Biochemist: The target is a bacterial four-helix bundle protein: MEKIQRFEQLIAWQKAHAFVLEIYRITRDFPREEMYGMTNQLRRAAVSAPANIAEGFKRRSPQEKARFYNIAQASLEEARYYLILAGDLEFVVVPQALTNLADEVARLLSGLVTSVNDSQ

The starting binder is a nanobody: QVQLQESGGGLVQAGGSLRLSCAASGRTDSIKSMAWFRQTPGKEREFVAAINLDDGYTLYADSVKGRLTISRGNAKNTVSLQMNVLKPDDTAVYYCAADDGPFFVLFEYWGQGTQVTVSS

The predicted pose of the binder on its target:
């Protein structure tokens, strides 16, 4: 039986990627004047989460792994803020499923960081 | 060392149900999480469901949400996967996995797999 060897096999990455896909779906209908504003910023923050998970996975040292996973955590929080803002500005009614998915990603990212620190 | 043994696989018609079981043996006192993965020939292993053995927190792949249920079994370090409303796409070898951490990050121990075949 093969052990996990690629970042796509990480459950945290899979859920973060799903979060990104949903962010792109809901932002499709944001006001066009936000294309270079909130739409761009929210998409960038969302993409940064799985991107930093992938980069951290390939780093050799626990310290470097933790650094990239911490960046992913911060990016997710930034995206959560933009979702709150988008809802408050009435750009979208934020689906509960999306909020739940963000919570799942947050838990899995905390687990990644803890697992790296515990490996030492 | 930990050994995992799956059971309960077999042939079932679409719309039917199966219950898979997995028991951990050996040095199991440190096992904190268990999971199910599945794999069809020529494809990557796919996460199905995971459970924290201490608090019962569960996580599911989107593709199986609502149809498959992971639960702790009656015996210590045993989990089951209740599979309802089965589809031909659910045909795969199902692997049990286990890990010392509760975080669903990496699974160190793997079973040999049990075949589930869903006929149309």
């Amino acid at each position: 039986m093969e052990k996990i060897q690629r970042f796509e096999q990480l459950i945290a990455w899979q859920k973060a990627h799903a979060f990104v896909l949903e962010i792109y779906r809901i932002t499709r209908d944001f006001p066009r004047e936000e294309m270079y504003g909130m739409t761009n910023q929210l998409r960038r923050a969302a993409v940064s989460a799985p991107a930093n998970i992938a980069e951290g996975f390939k780093r050799r040292s626990p310290q470097e792994k933790a650094r990239f996973y911490n960046i992913a955590q911060a990016s997710l929080e930034e995206a959560r803020y933009y979702l709150i803002l988008a809802g408050d500005l009435e750009f979208v009614v934020v689906p509960q499923a999306l909020t739940n998915l963000a919570d799942e990603v947050a838990r899995l990212l905390s687990g990644l960081v803890t697992s790296v620190n515990d490996s030492q | 060392q930990v050994q995992l043994q799956e059971s309960g696989g077999g042939l079932v018609q679409a719309g039917g149900s199966l219950r898979l079981s997995c028991a951990a043996s050996g040095r199991t006192d440190s096992i904190k999480s268990m999971a199910w993965f599945r794999q069809t020939p020529g494809k990557e292993r796919e996460f199905v469901a995971a459970i924290n053995l201490d608090d019962g927190y569960t996580l599911y792949a989107d593709s199986v949400k609502g149809r498959l249920t992971i639960s702790r079994g009656n015996a210590k370090n045993t989990v089951s996967l209740q599979m309802n409303v089965l589809k031909p796409d659910d045909t795969a070898v199902y692997y049990c996995a286990a890990d010392d951490g509760p975080f669903f990050v990496l699974f160190e121990y793997w079973g040999q797999g049990t075949q589930v075949t869903v006929s149309s």

Where do they meet?

Structural biologist: Every structure here, and every verdict on whether binding rises, falls or holds, is computed rather than measured. Numbering runs sequentially along each chain, not by an antibody scheme.

The site comprises two helical stretches of the target, Gln9 to Ala18 and Glu104 to Asp118, plus its N-terminal loop. The binder's CDR2 and CDR3 lie mainly along the second stretch. In its framework, Glu44 and Asp62 form salt bridges with target Arg6 and Lys15, Phe47 rests on target Ile11, and Arg45, Tyr95 and Trp110 gather around target Met1.

Biochemist: What do the binder mutations p.Leu59Tyr and p.Phe104Met do together?

Structural biologist: They are predicted to be strongly deleterious. Originally, CDR2 Leu59 lies against target Lys15, Glu104 and Leu108, and CDR3 Phe104 also meets Leu108. The candidate has no reliable placement, so its contacts cannot explain the result. The starting design remains the template, meaning the best so far.

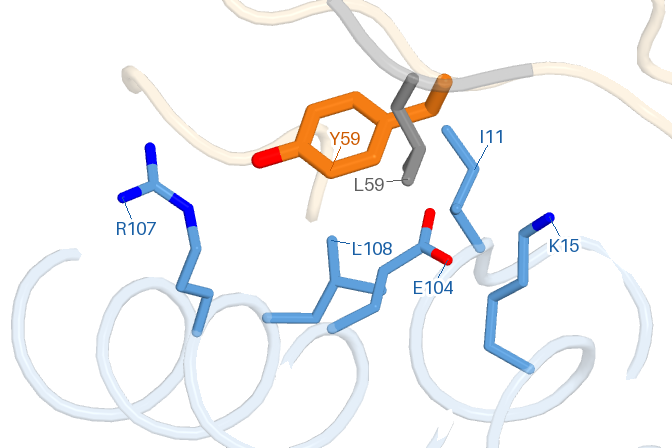
Binder p.Leu59Tyr, with the old side chain gray and the new orange, beside target Lys15, Glu104 and Leu108 in blue. Here and below, any dashes link polar atoms that lie close in one sampled model; the discussion ignores those that don't recur across predictions.

Biochemist: And p.Leu59Gly alone?

Structural biologist: The calculation heavily disfavors it and finds no convincing binding mode. Glycine removes a side chain that spans both helical stretches, probably leaving a gap and loosening the backbone.

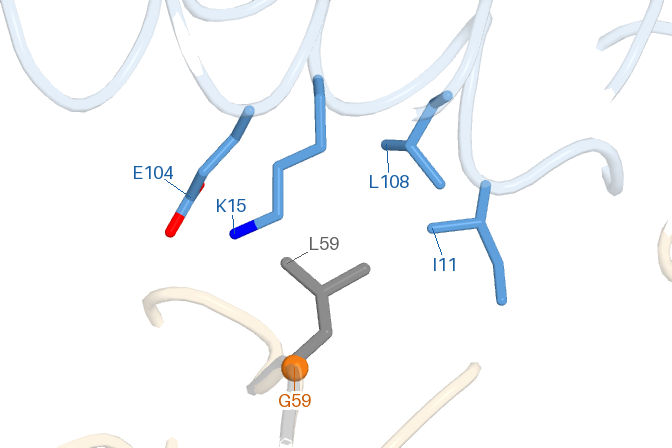
Binder p.Leu59Gly, overlaid on the template's pose, near target Lys15, Glu104 and Leu108.

Biochemist: What about p.Tyr57Lys, also in CDR2?

Structural biologist: It is predicted to be very harmful. The template's tyrosine leans on target Arg107, whereas the lysine candidate cannot be placed with confidence. Replacing an aromatic ring with a positive charge beside arginine plausibly trades packing for repulsion.

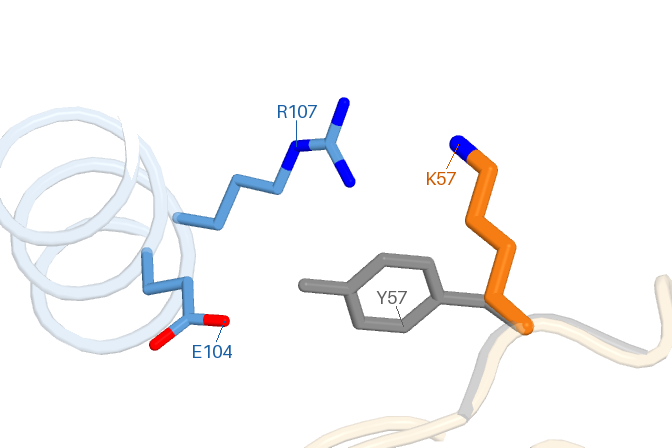
Binder p.Tyr57Lys, overlaid on the template's pose, near target Glu104 and Arg107.

Biochemist: In CDR3, how do p.Phe103His and p.Phe104Arg fare?

Structural biologist: The pair is strongly disfavored by the calculation. Binder Phe103 covers target Gly111 and Thr114, and Phe104 covers target Leu108. No dependable complex emerges with the replacements. More polar side chains may suit this largely nonpolar patch poorly, though their separate effects are unknown.

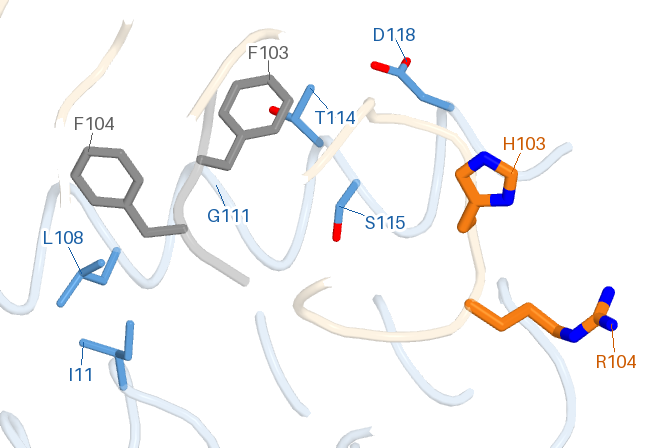
Binder p.Phe103His and p.Phe104Arg, overlaid on the template's pose, near target Leu108, Gly111 and Thr114.

Biochemist: And p.Phe104Tyr with p.Val105Met?

Structural biologist: That is predicted to be highly deleterious. In the template, Phe104 meets target Leu108 while Val105 sits against target Gly111 and Leu112. An added hydroxyl and a longer chain might crowd the helix, but the candidate's position is too uncertain to tell.

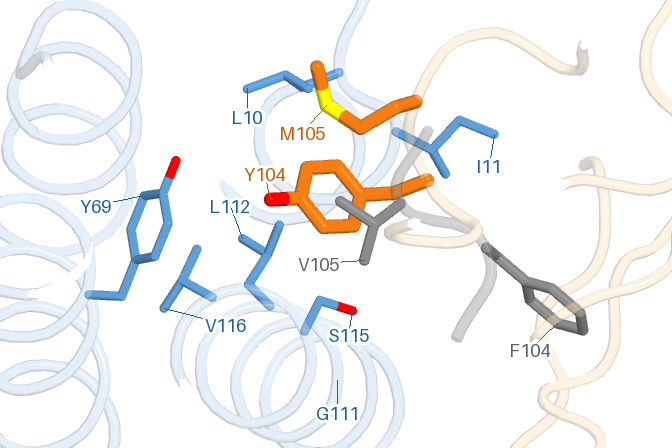
Binder p.Phe104Tyr and p.Val105Met near target Ile11, Gly111 and Leu112.

Biochemist: What happens with p.Leu59Tyr and p.Leu106Phe?

Structural biologist: The calculation disfavors them by a wide margin. Binder Leu59 normally bridges the helices and CDR3 Leu106 touches target Ile4; with bulkier rings there, no trustworthy arrangement appears. Both candidates carrying Tyr59 fare badly, which casts suspicion on it without isolating it.

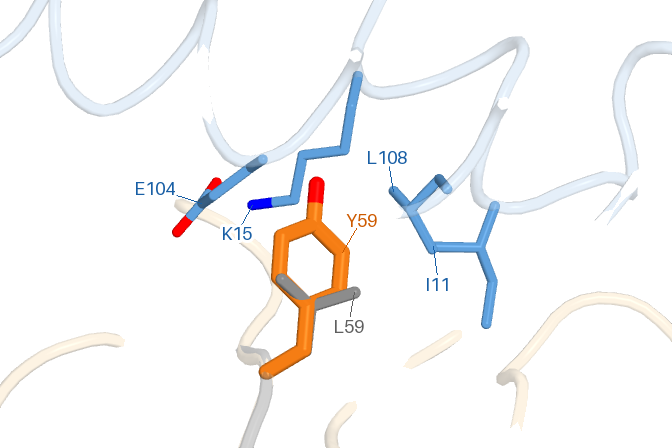
Binder p.Leu59Tyr, overlaid on the template's pose, near target Lys15, Glu104 and Leu108.

Biochemist: How about p.Val105Ile?

Structural biologist: It is predicted to be beneficial, and this candidate becomes the template. Valine touches target Gly111 and Leu112, and isoleucine only Leu112, so the contacts do not explain the gain. Perhaps the extra carbon fills space better while preserving valine's beta branching.

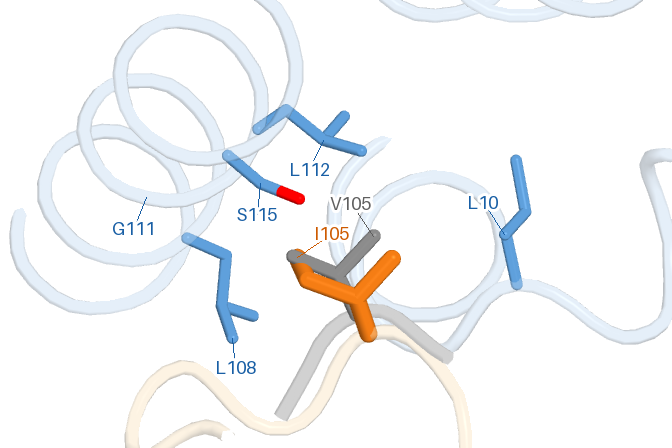
Binder p.Val105Ile near target Gly111 and Leu112.

Biochemist: From there, what of p.Ile105Val with p.Phe107His?

Structural biologist: They are predicted to be very harmful. The template's Ile105 rests on target Leu112 and its Phe107 only grazes target Ile11, yet the candidate has no reliable placement. Since it amounts to the starting design plus His107, histidine is the likely problem, perhaps because phenylalanine supports the shape of CDR3.

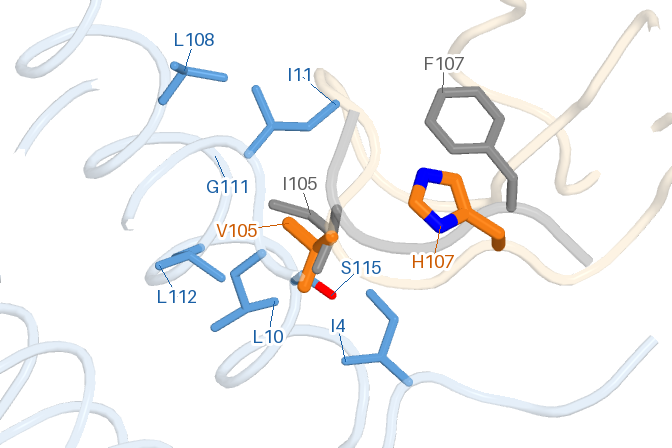
Binder p.Ile105Val and p.Phe107His near target Ile11 and Leu112.

Biochemist: What does p.Leu59Asn do?

Structural biologist: It is strongly disfavored by the calculation, leaving the complex undefined. Asparagine is near leucine in size but polar, so it is probably a poor partner for target Leu108 and the carbon chains of Lys15 and Glu104.

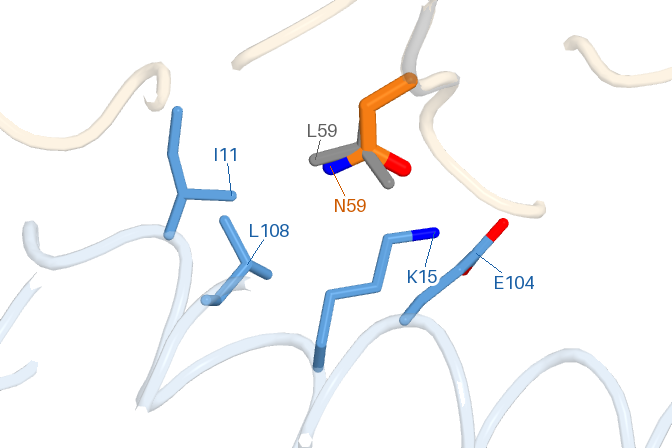
Binder p.Leu59Asn, overlaid on the template's pose, near target Lys15, Glu104 and Leu108.

Biochemist: And p.Ile105Leu?

Structural biologist: The prediction is severely deleterious. Isoleucine's contact with target Leu112 gives way to an uncertain binding mode. These residues are isomers, so shape seems to matter: valine and isoleucine branch next to the backbone, whereas leucine branches one carbon farther out.

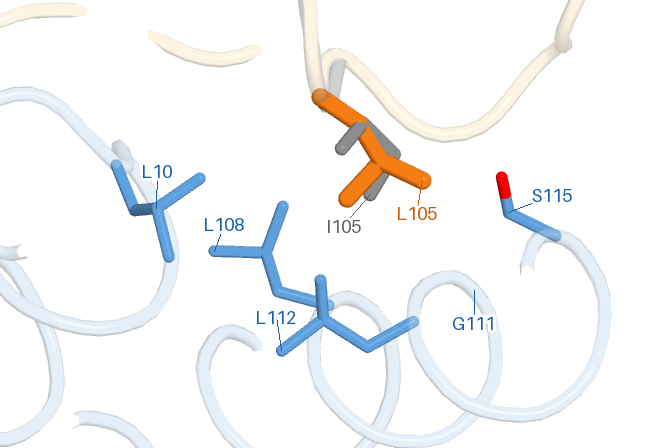
Binder p.Ile105Leu near target Gly111 and Leu112.

Biochemist: What about p.Tyr57Trp with p.Phe103Tyr?

Structural biologist: The calculation strongly favors them, and both enter the template. Where Tyr57 meets only target Arg107, the broader Trp57 also reaches Glu104 and Leu108. Binder Tyr103 keeps the ring's contacts with target Gly111 and Thr114, adds Ser115, and hydrogen-bonds to Asp118, presumably through its new hydroxyl. Either mutation or both could account for the gain.

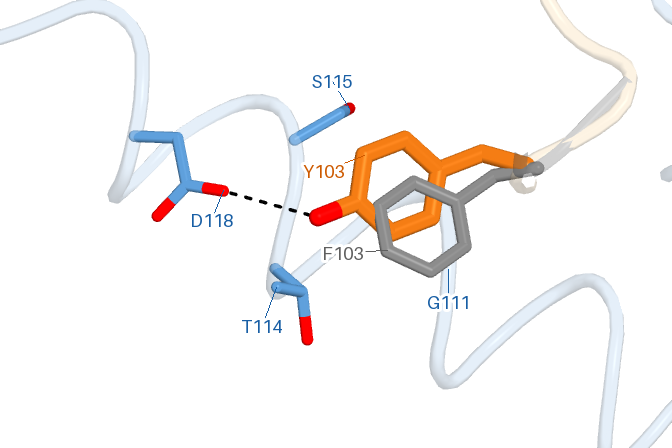
Binder p.Phe103Tyr near target Gly111, Thr114, Ser115 and Asp118.

Biochemist: How do p.Asp55Arg and p.Leu59Ile fare in CDR2?

Structural biologist: They are predicted to be very harmful. The template's Asp55 forms a salt bridge with target Arg107, but Arg55 finds no lasting partner, possibly through charge repulsion. Ile59 retains leucine's contacts. Elsewhere, binder Trp57 loses target Glu104 and Leu108, and framework Lys65 loses its salt bridge to target Glu104.

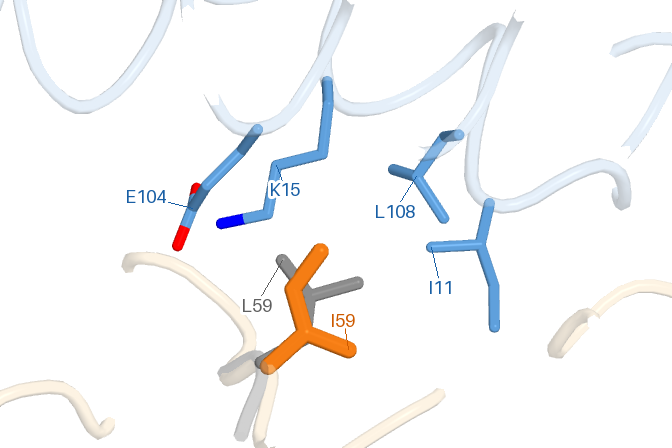
Binder p.Leu59Ile near target Lys15, Glu104 and Leu108.

Biochemist: And p.Leu59Ile by itself?

Structural biologist: It is predicted to be neutral, and the template keeps leucine. Isoleucine stays against target Glu104 and Leu108 while letting go of Lys15. A similar aliphatic residue thus seems acceptable, which implicates Arg55 in the previous candidate.

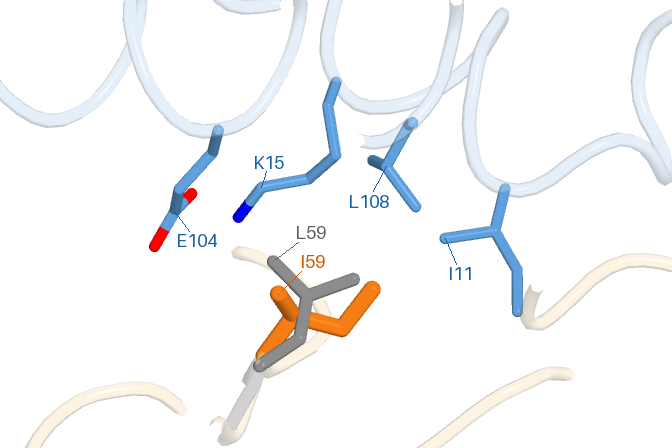
Binder p.Leu59Ile near target Ile11, Lys15, Glu104 and Leu108.

Biochemist: What does p.Tyr103Leu give?

Structural biologist: A candidate heavily disfavored by the calculation. Leucine retains target Gly111 but gives up Thr114, Ser115 and the hydrogen bond to Asp118. Binder Ile105 picks up Gly111, while binder Lys65 loses its salt bridge. A flat ring probably covers the shallow surface around glycine better than leucine can.

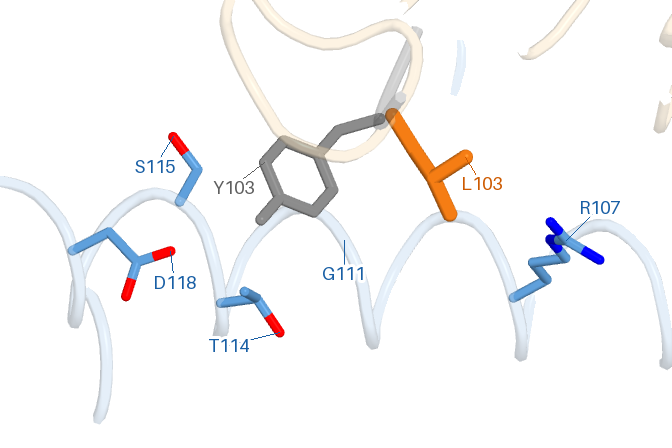
Binder p.Tyr103Leu near target Gly111, Thr114, Ser115 and Asp118.

Biochemist: And p.Asp55Glu with p.Tyr103Val?

Structural biologist: That pair is predicted to be highly deleterious, with no dependable complex. Glutamate keeps the charge that pairs with target Arg107, though on a longer arm, while valine lacks tyrosine's reach toward target Asp118. The Leu103 result makes valine suspect, but the mutations are not separated.

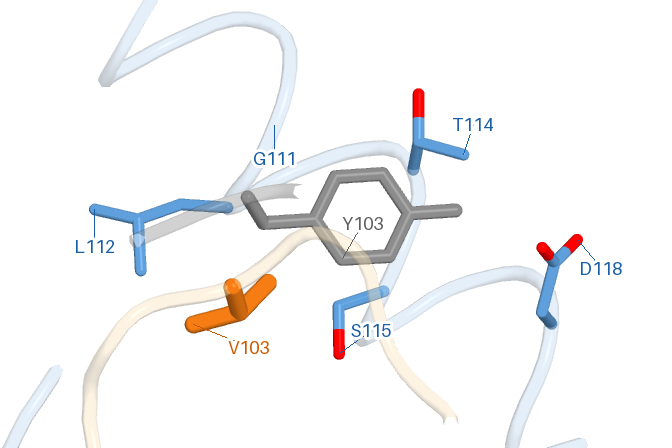
Binder p.Tyr103Val near target Gly111, Thr114 and Asp118.

Biochemist: What about p.Asp55Tyr with p.Ile105Leu?

Structural biologist: The calculation strongly disfavors them and cannot settle on a placement. Tyrosine removes the charge facing target Arg107, and leucine alters the branching against target Leu112. Leu105 alone is already damaging in the predictions, so this says little about Tyr55.

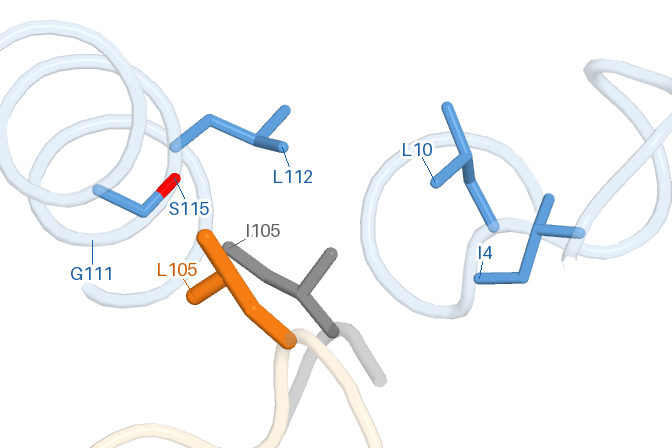
Binder p.Ile105Leu, overlaid on the template's pose, near target Gly111 and Leu112.

Biochemist: How do p.Trp57Glu and p.Glu108Leu come out?

Structural biologist: They are predicted to be very harmful. Binder Trp57 covers target Glu104, Arg107 and Leu108, while binder Glu108, in CDR3, only brushes target Met1. The new contacts are uncertain. Losing the large ring is a plausible cause, but the other mutation may contribute.

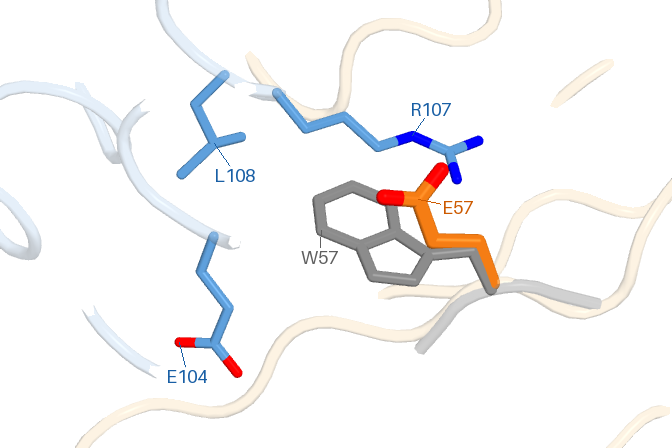
Binder p.Trp57Glu, overlaid on the template's pose, near target Glu104, Arg107 and Leu108.

Biochemist: And p.Phe104Leu with p.Phe107Arg?

Structural biologist: Together they are heavily disfavored by the calculation. Binder residue 104 shifts from target Leu108 to Leu112, and residue 107 trades a light touch on target Ile11 for packing against Ile4. Binder Tyr103 gains target Leu108 but loses Thr114 and Ser115, and Trp57 loses Leu108. This suggests that the disturbance spreads across the aromatic cluster.

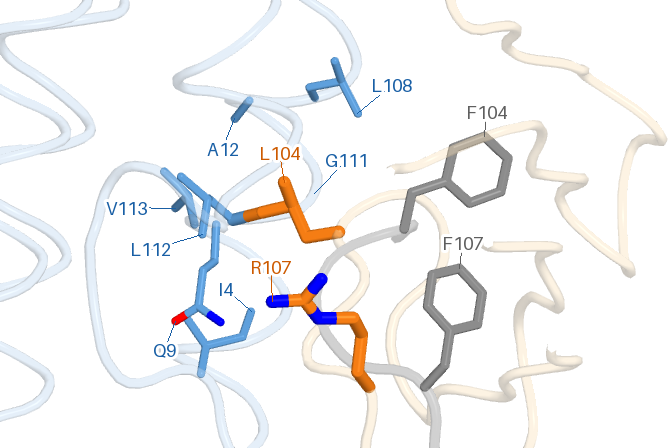
Binder p.Phe104Leu and p.Phe107Arg near target Ile4, Leu108 and Leu112.

Biochemist: What of p.Ile105Val with p.Leu106Asp?

Structural biologist: The combination is predicted to be helpful and becomes the template. Binder residue 105 still meets target Leu112 and residue 106 still meets target Ile4, so the contacts offer no explanation. Aspartate might suit the target's N-terminal loop, which carries Lys3 and Arg6, but it makes no modelled salt bridge and is not tested alone.

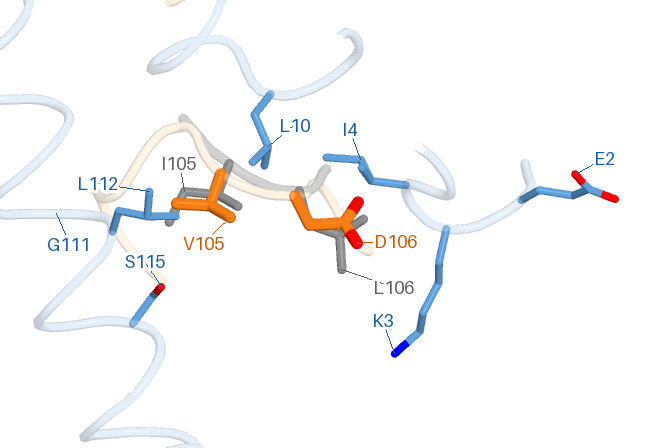
Binder p.Ile105Val and p.Leu106Asp near target Lys3, Ile4 and Leu112.

Biochemist: Which design is best overall?

Structural biologist: That candidate, with this sequence: QVQLQESGGGLVQAGGSLRLSCAASGRTDSIKSMAWFRQTPGKEREFVAAINLDDGWTLYADSVKGRLTISRGNAKNTVSLQMNVLKPDDTAVYYCAADDGPYFVDFEYWGQGTQVTVSS

It carries p.Tyr57Trp, p.Phe103Tyr and p.Leu106Asp, with position 105 back to valine. The calculation strongly favors it over the start and models its interface confidently.

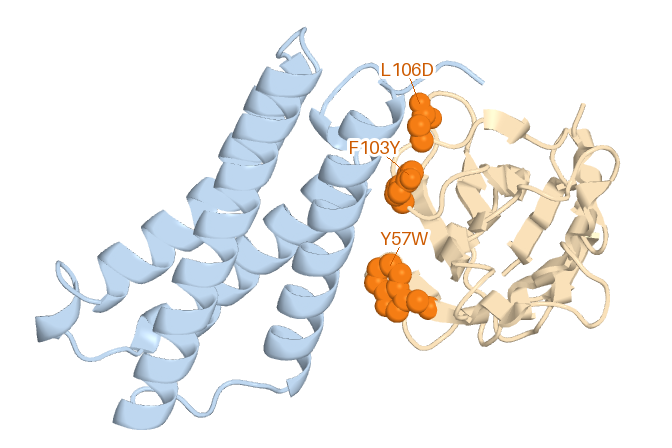
The final complex, with the target pale blue, the binder pale orange and side chains that differ from the start as orange spheres.

Biochemist: So what does this target want from a binder?

Structural biologist: The predictions favor aromatic coverage of the helix from Glu104 to Asp118: binder Trp57 over target Arg107, Phe104 on target Leu108, and Tyr103 across target Gly111 with a hydrogen bond to Asp118. They favor leucine or isoleucine at binder position 59, beta-branched valine or isoleucine at 105, and phenylalanine at 107, while 106 accepts aspartate.

Around that core, the favored design pairs binder Glu44, Asp55, Asp62 and Lys65 with target Arg6, Arg107, Lys15 and Glu104, respectively, and keeps its framework against target Met1 and Ile11. In the binder, the predictions argue against positive charge at 55 or 57, a tiny or polar residue at 59, losing the ring at 103, and leucine at 105.